Reading an antibody interface with a Nocardia DUF4873 protein

The starting design was an antibody Fv that sat against a DUF4873 domain-containing protein from Nocardia, mainly through its heavy-chain loops. All structures and binding outcomes here came from computation, and none was measured. Residues are numbered sequentially along each chain, not by an antibody convention.

Target, possibly one domain of the protein: MTDYDYVGPATVTVGGRDIAVELVLRGHFQGIDGIYRWYGRIRPNPELATAVGDRAEGTVETSFGTAAAVFGDLDFWDRYRVSGRSTPPFFVPKCLADLDDPATTG

Starting design: VH: EVQLVQSGAEVKKPGESLKISCRGSGYIFTLYFMGWVRQMPGKGLEWMGIIHPRSSQVRYSPSFQGQVTISADKSINTAYLQWSSLKASDTAMYYCARDELEGVELYVYDDYWGQGTLVTVSS VL: DIQMTQSPSSLSASVGDRVTITCRASQSVGLSFNWYQQKPGKTPKLLIYAASSLYSGVPSRFSGSGSGTDFTLTISSLQPEDFATYYCQQSLIDKPWSFGQGTKVEIK

Backbone model:
Amino acid sequence: MTDYDYVGPATVTVGGRDIAVELVLRGHFQGIDGIYRWYGRIRPNPELATAVGDRAEGTVETSFGTAAAVFGDLDFWDRYRVSGRSTPPFFVPKCLADLDDPATTG
Amino acid sequence: EVQLVQSGAEVKKPGESLKISCRGSGYIFTLYFMGWVRQMPGKGLEWMGIIHPRSSQVRYSPSFQGQVTISADKSINTAYLQWSSLKASDTAMYYCARDELEGVELYVYDDYWGQGTLVTVSS
Amino acid sequence: DIQMTQSPSSLSASVGDRVTITCRASQSVGLSFNWYQQKPGKTPKLLIYAASSLYSGVPSRFSGSGSGTDFTLTISSLQPEDFATYYCQQSLIDKPWSFGQGTKVEIK
């Protein structure tokens, strides 16, 4: 079982179309070049297949943010690979301050 | 009313070839995967492999790799299991089963099964 | 290869009994785990998927639990139609799948 940094809904924008999808994402820092790289798989989605075809560029939006992404490389299960660099569309804690902001009391 | 209808029982001799079929109806054939399962007489279920009917890509159990061929003809919603040279040890019930995918992490399960095809191989 | 070992291989029980069947995977399968029922001479039927999710139309007396390597199927009050053989299955999407050897539930 693979540990994921994000599991859940997202909105993919490709070719001017917004498509609701479900996906799993994970990422890591590349220590040599200092670039955060992230990637994942999108649950089979016929509307997405129509929009992406073999390969497309667009964006991925979650509740944590929006990032530029590349879509392609269907696997055996008809899941598109999604990938990107730098700021991911999910939360990456960098320090303890990210966890205890008192301004968000509800 | 999803149905998987398999071809009829077969009585064969060792060395003969055989191709059995599984026809799906009541759903869009290319949107689901199709698995094959062997059950030897008095024994349990053995997973043989799975086909993606749209692409024709197949994944085999290591125990069956090179022993059988799994294929599909999506124009007639049919999956196949075939042997080039049958052995007496191939005597068994063979089931096809539709594989459904659930959730983002893809929990896969066999929600509909064919009625089975009995293959008897004896001299 | 992930080996699935069921316990017990067979059991005898009476109508109304609580029946518990276990299945152990040789390595973690997370929640990629299913239970099937097969009556003599009949096609297998799905009972539980994703370890604990009850398949549509399956009576609520059936329940599944566990994750990783240890899984349990429970029949809270055994009925006459529940006498069958039960199979566990792991279905990890990046591994060859496998069934347990089966557990036969017989009338006492």
């Amino acid at each position: 079982m693979t540990d994921y940094d994000y599991v859940g809904p997202a909105t993919v924008t490709v070719g001017g179309r917004d498509i609701a999808v479900e996906l799993v994402l994970r990422g890591h820092f590349q220590g040599i070049d200092g670039i955060y790289r992230w990637y994942g798989r999108i649950r089979p989605n016929p509307e997405l297949a129509t929009a992406v075809g073999d390969r497309a560029e667009g964006t991925v939006e979650t509740s944590f943010g929006t990032a530029a992404a590349v879509f392609g490389d269907l696997d055996f299960w008809d899941r598109y690979r999604v990938s990107g660099r730098s700021t991911p569309p999910f939360f990456v804690p960098k320090c303890l301050a990210d966890l205890d902001d008192p301004a968000t009391t509800g | 009313e999803v149905q998987l209808v398999q071809s009829g029982a077969e009585v064969k001799k060792p060395g003969e070839s055989l191709k059995i079929s599984c026809r799906g109806s009541g759903y869009i054939f290319t949107l689901y995967f199709m698995g094959w399962v062997r059950q030897m007489p008095g024994k349990g279920l053995e997973w043989m492999g799975i086909i993606h009917p749209r692409s024709s890509q197949v994944r085999y159990s290591p125990s069956f790799q090179g022993q059988v061929t799994i294929s599909a003809d999506k124009s007639i919603n049919t999956a196949y299991l075939q042997w080039s040279s049958l052995k007496a040890s191939d005597t068994a019930m063979y089931y096809c089963a539709r594989d459904e995918l659930e959730g983002v992490e893809l929990y896969v399960y066999d929600d509909y099964w064919g009625q089975g095809t009995l293959v008897t191989v004896s001299s | 290869d992930i080996q699935m070992t069921q316990s017990p291989s067979s059991l005898s029980a009476s109508v109304g009994d609580r029946v518990t069947i276990t299945c152990r995977a040789s390595q973690s399968v997370g929640l990629s785990f299913n239970w099937y029922q097969q009556k003599p001479g009949k096609t297998p039927k799905l009972l539980i998927y994703a370890a604990s999710s009850l398949y549509s139309g399956v009576p609520s007396r059936f329940s599944g639990s566990g994750s990783g390597t240890d899984f349990t199927l429970t029949i809270s009050s055994l009925q006459p139609e529940d006498f069958a053989t039960y199979y566990c299955q792991q279905s990890l999407i990046d591994k060859p799948w496998s069934f347990g050897q089966g557990t036969k539930v017989e009338i006492k």

The target presented a loop bearing the aromatic pair F76 and W77, followed by D78. Heavy-chain F33 and I50 met both rings, heavy-chain R54 formed a salt bridge with the aspartate, and light-chain I93 and W97 lay against the tryptophan. Heavy-chain CDR-H3 reached further, hydrogen-bonding through its backbone to target R43 and setting its V104 against target strand residues V7, E22, L23 and V24.

The first mutant combined heavy-chain F33H, H52N and Q57E, and was predicted to enhance binding. Heavy-chain H33 and N52 each gained a hydrogen bond to the backbone of target F76, while the aromatic contacts and the bond from position 52 to target D78 survived. Heavy-chain E57 touched target F76 as the glutamine had. Satisfying a loop's polar backbone while still covering its rings probably helped, though no mutation was tested separately. This mutant became the current lead.

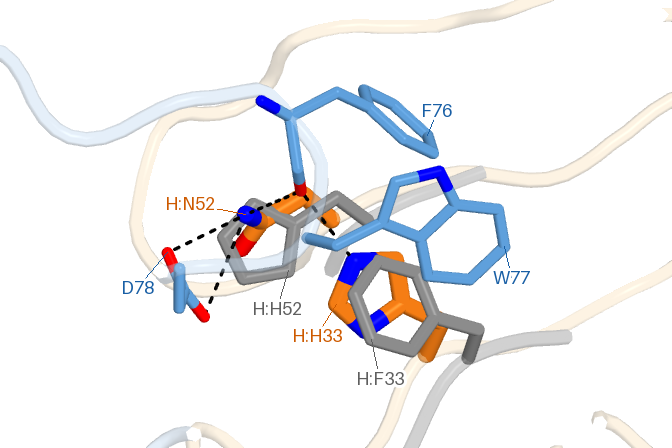
Heavy-chain F33H and H52N beside target F76, W77 and D78, with old side chains gray, new ones orange and target residues blue. Here and below, any dashes link polar atoms that lie close in one sampled model; a bond that most other predictions lack is treated as absent in the text.

Introducing heavy-chain L31Y and E105I with light-chain I93L increased predicted affinity. Heavy-chain E105 had lacked a stable partner in the lead, whereas isoleucine settled against target Y4, a plausible hydrophobic gain. Heavy-chain Y31 kept the contact with target P46, and light-chain L93 kept both the packing and the backbone hydrogen bond with target W77. All three mutations were carried forward.

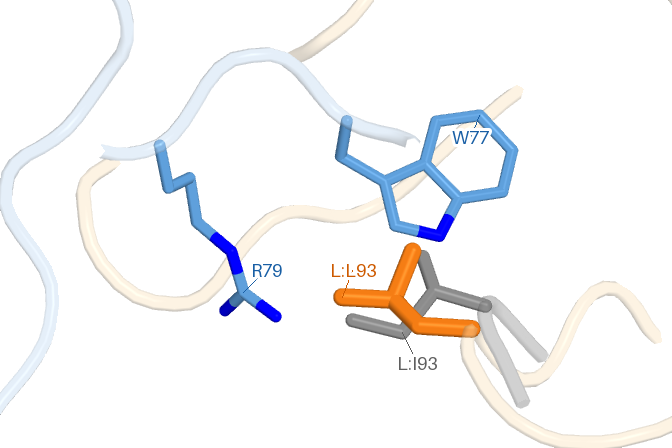
Light-chain I93L near target W77 and R79.

Heavy-chain N52S, V58P and V104T together made what was likely a much poorer binder than the current lead. The shorter serine lost the hydrogen bonds to target F76 and D78, and the proline gave up a faint contact with target F76. The threonine retained target V7 but left E22 and L23. With both parts of the interface disturbed, the cause could not be narrowed down.

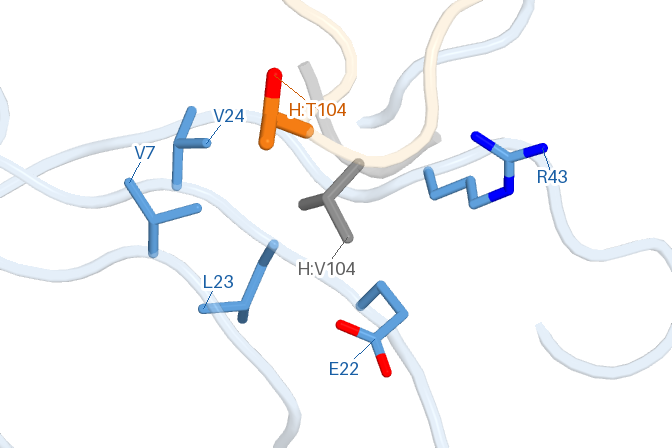
Heavy-chain V104T with target V7, E22, L23, V24 and R43.

Predicted affinity was severely compromised by heavy-chain E57R and V104S with light-chain L93V. The arginine still met target F76, and the light-chain valine preserved the interactions with target W77. The small, polar serine, however, abandoned the valine's strand contacts and only grazed target V24, while heavy-chain I105 shifted away from target Y4. That rearrangement was the most visible suspect.

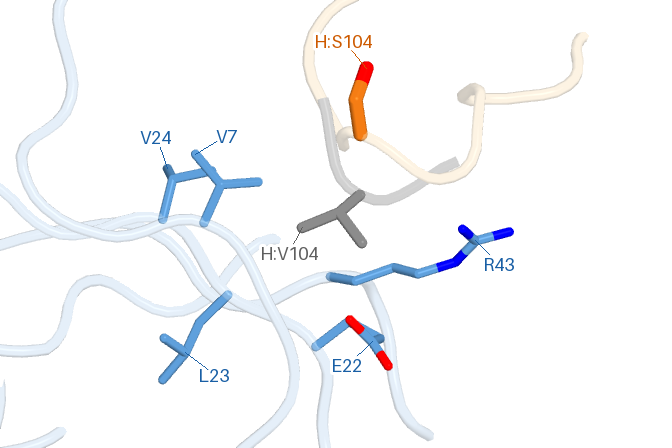
Heavy-chain V104S with target V7, E22, L23, V24 and R43.

Heavy-chain V108P, tried alone, was predicted to enhance binding. The contacts did not explain this, since valine had rested against target W77 and proline hardly reached it. Proline restricts the backbone, so it may have favored a useful CDR-H3 shape. This mutant became the current lead.

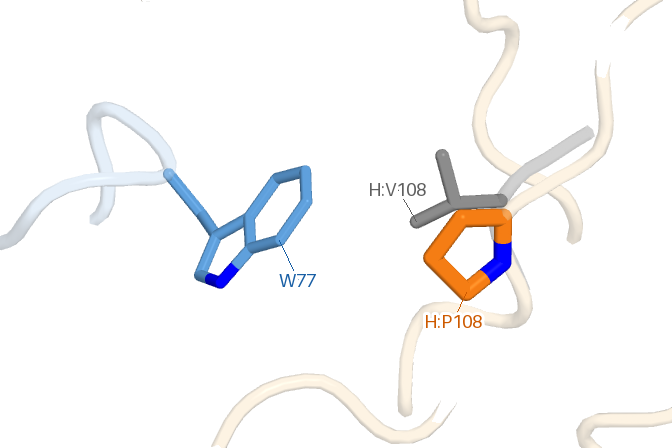
Heavy-chain V108P beside target W77.

Introducing heavy-chain I50F, V104A and L106G sharply decreased predicted affinity. The phenylalanine still met target F76 and W77, but the alanine lost target V7, and the glycine lost everything leucine had touched: target R43, P44 and R79. Arginine has a hydrocarbon stem that a leucine can lie along, so removing nonpolar bulk, and perhaps loosening the loop, was a plausible cost.

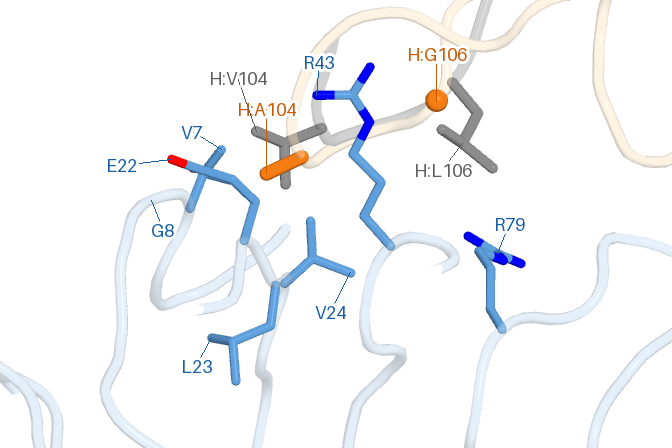
Heavy-chain V104A and L106G with target V7, G8, E22, L23, V24, R43 and R79.

Heavy-chain D99V and V104Y with light-chain L92T gave a binder likely on par with the current lead. The tyrosine kept target V7 and E22, lost L23 and extended to G8 and P9. Heavy-chain position 99 only brushed target W77 with either side chain, and light-chain position 92 stayed out of contact. The lead was retained.

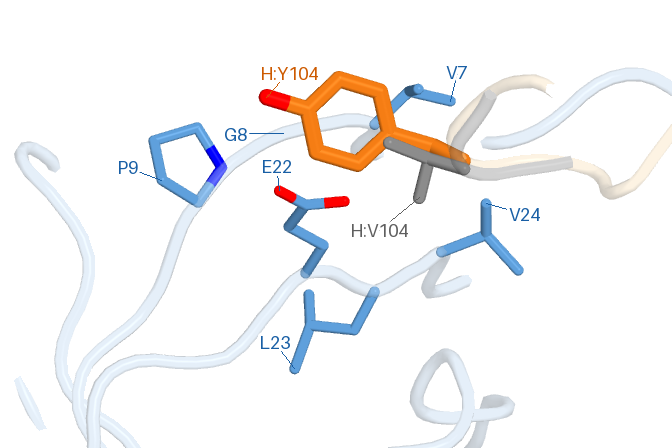
Heavy-chain V104Y with target V7, G8, P9, E22, L23 and V24.

Predicted affinity was heavily compromised by heavy-chain N52I, E57H and L101I. The mutant could not be placed reliably, so its contacts were unknown. In the lead, these positions had engaged target F76, D78, R43 and W77. Isoleucine cannot reproduce asparagine's side-chain hydrogen bonds, which offered one possible explanation.

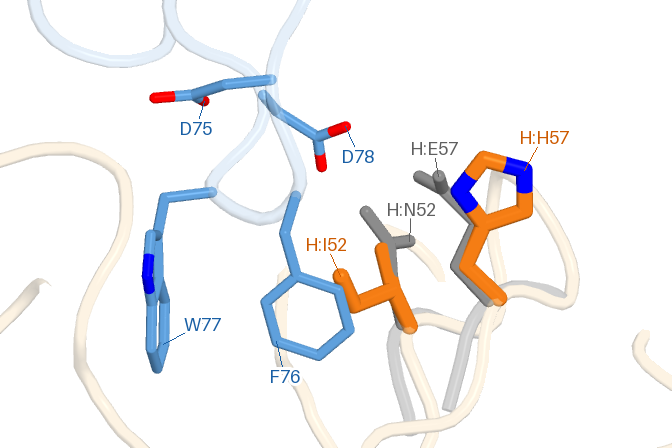
Heavy-chain N52I and E57H laid onto the earlier design's pose, with target D75, F76, W77 and D78.

The mutant carrying heavy-chain R59K, I105T and L106K was predicted to reduce binding greatly. Heavy-chain K59 still touched target F76, but T105 left target Y4 and K106 left target R43, P44 and R79. The CDR-H3 backbone bonds to target R43 also disappeared. Both loop mutations replaced hydrophobic side chains with polar ones, and the lysine may also have been repelled by the target's arginines.

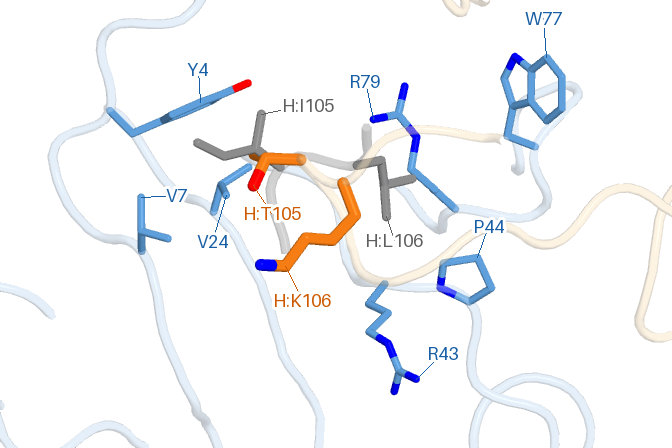
Heavy-chain L106K and I105T with target Y4, V7, V24, R43, P44, W77 and R79.

Introducing heavy-chain N52D and L101W with light-chain W97Y caused a large drop in predicted affinity, and no dependable binding arrangement emerged. Aspartate would have put a negative charge near target D78 and removed asparagine's hydrogen-bond donor. The other two mutations altered side chains that had flanked target W77, where the bulky new tryptophan might not have fitted. These explanations remained conjecture.

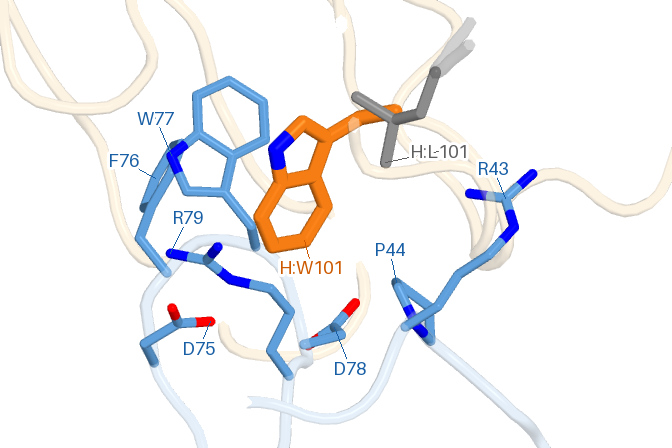
Heavy-chain L101W laid onto the earlier design's pose, with target R43, P44, D75, F76, W77, D78 and R79.

Heavy-chain V58A with light-chain L93N and W97F was likely level with the current lead, which stayed in place. Heavy-chain position 58 remained marginal to target F76, and both light-chain replacements still lay against target W77, now joined by heavy-chain L106 and P108. Light-chain N93 also kept the backbone hydrogen bond, a reminder that such bonds need not depend on a particular side chain.

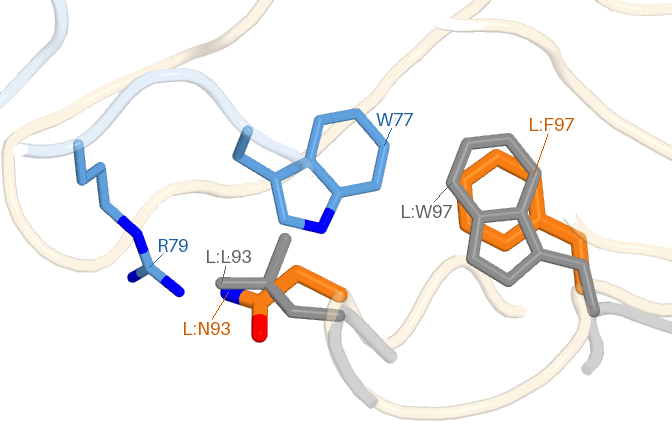
Light-chain L93N and W97F near target W77 and R79.

Predicted affinity was badly compromised by heavy-chain I51Q and R54Q with light-chain L93Y, and the complex could not be modelled with confidence. Glutamine at heavy-chain 54 lacked the charge for the salt bridge to target D78. Heavy-chain I51 had scarcely reached target F76, so its replacement may have affected the antibody's own packing, while the light-chain tyrosine may have crowded target W77.

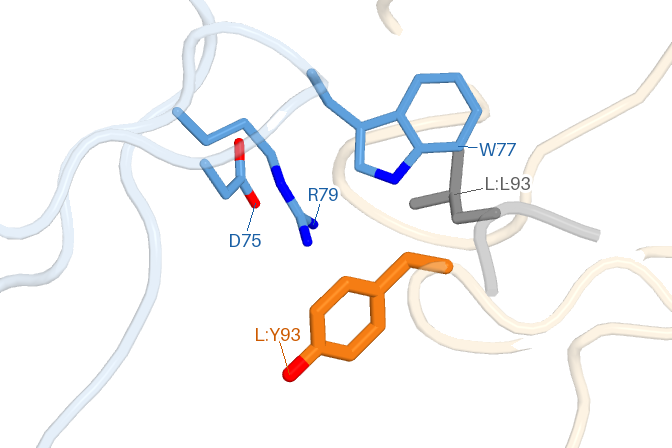
Light-chain L93Y with target D75, W77 and R79.

Heavy-chain V104Y, now on its own, was predicted to reduce binding. It again exchanged target L23 for G8 and P9, so a wider reach did not mean a better fit. The earlier tie suggested that heavy-chain D99V or light-chain L92T had offset this cost, although the contacts did not show how.

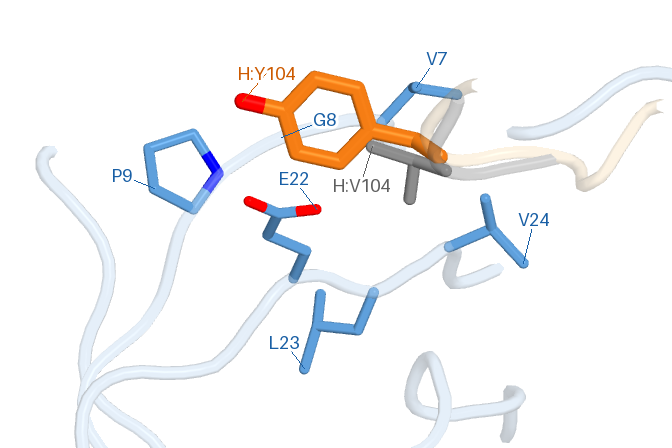
Heavy-chain V104Y with target V7, G8, P9, E22, L23 and V24.

Introducing heavy-chain N52H and V104Y with light-chain L93M decreased predicted affinity substantially. The tyrosine sat as before, and the methionine kept target W77 while adding R79. The histidine still bonded to target D78 but lost the bond to the F76 backbone. That loss may explain why this mutant fared worse than tyrosine alone, though the methionine could not be excluded.

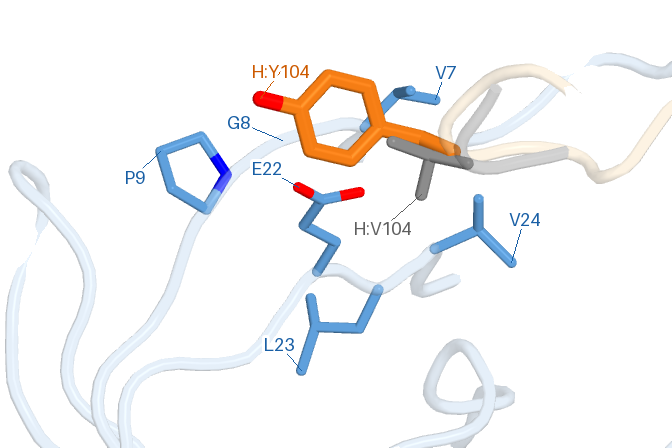
Heavy-chain V104Y with target V7, G8, P9, E22, L23 and V24.

Heavy-chain V104T alone gave what was likely a far poorer binder than the current lead. Threonine resembles valine in shape, with a hydroxyl replacing a methyl, yet it held none of the contacts with target V7, E22 and L23. Heavy-chain I105 moved from target Y4 toward L23, V24 and R43, and heavy-chain L106 lost target P44 and R79. The patch apparently disfavored a polar group, and this change could have accounted for much of the earlier threonine mutant's decline.

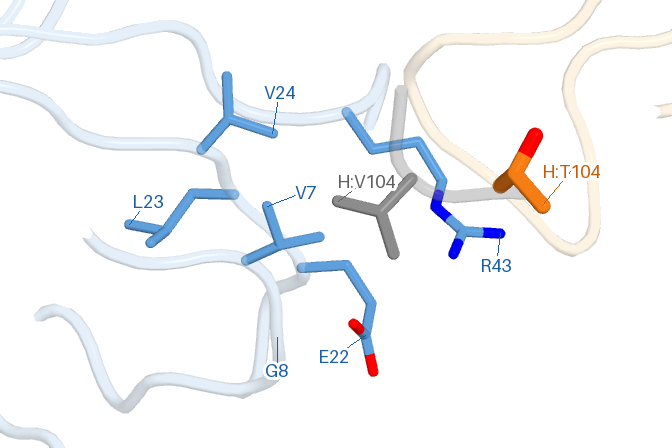
Heavy-chain V104T with target V7, G8, E22, L23, V24 and R43.

The best design overall carried heavy-chain L31Y, F33H, H52N, Q57E, E105I and V108P with light-chain I93L. It was predicted to bind far better than the start, with a confidently modelled interface.

Final design: VH: EVQLVQSGAEVKKPGESLKISCRGSGYIFTYYHMGWVRQMPGKGLEWMGIINPRSSEVRYSPSFQGQVTISADKSINTAYLQWSSLKASDTAMYYCARDELEGVILYPYDDYWGQGTLVTVSS VL: DIQMTQSPSSLSASVGDRVTITCRASQSVGLSFNWYQQKPGKTPKLLIYAASSLYSGVPSRFSGSGSGTDFTLTISSLQPEDFATYYCQQSLLDKPWSFGQGTKVEIK

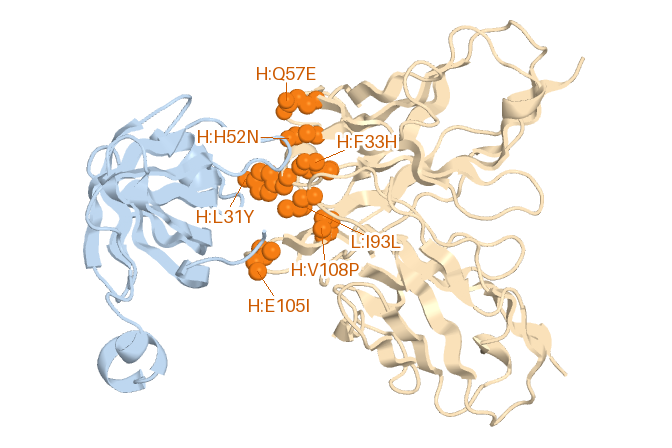
The whole final complex, with the target pale blue, the binder pale orange and side chains that differ from the start as orange spheres.

For this target, the predictions favored enclosing its F76 and W77 while satisfying the loop's polar groups. Heavy-chain H33 and N52 bonded to the backbone, heavy-chain N52 and R54 engaged target D78, and heavy-chain I50 and L101 with light-chain L93 and W97 supplied nonpolar cover. Every mutant that replaced heavy-chain N52 or R54 fared much worse, though always with other mutations present. Light-chain 93 and 97 accepted asparagine and phenylalanine in one combination.

In heavy-chain CDR-H3, the predictions favored backbone bonds from L101 and G103 to target R43, hydrophobic side chains at 105 and 106 for target Y4, P44 and the arginine stems, and proline at 108. The target's strand patch was best served by a compact, nonpolar valine at heavy-chain 104. Threonine and tyrosine were each disfavored there on their own, and evidence from combined mutations also argued against shrinking that side chain or putting polar or very small residues in the two positions after it.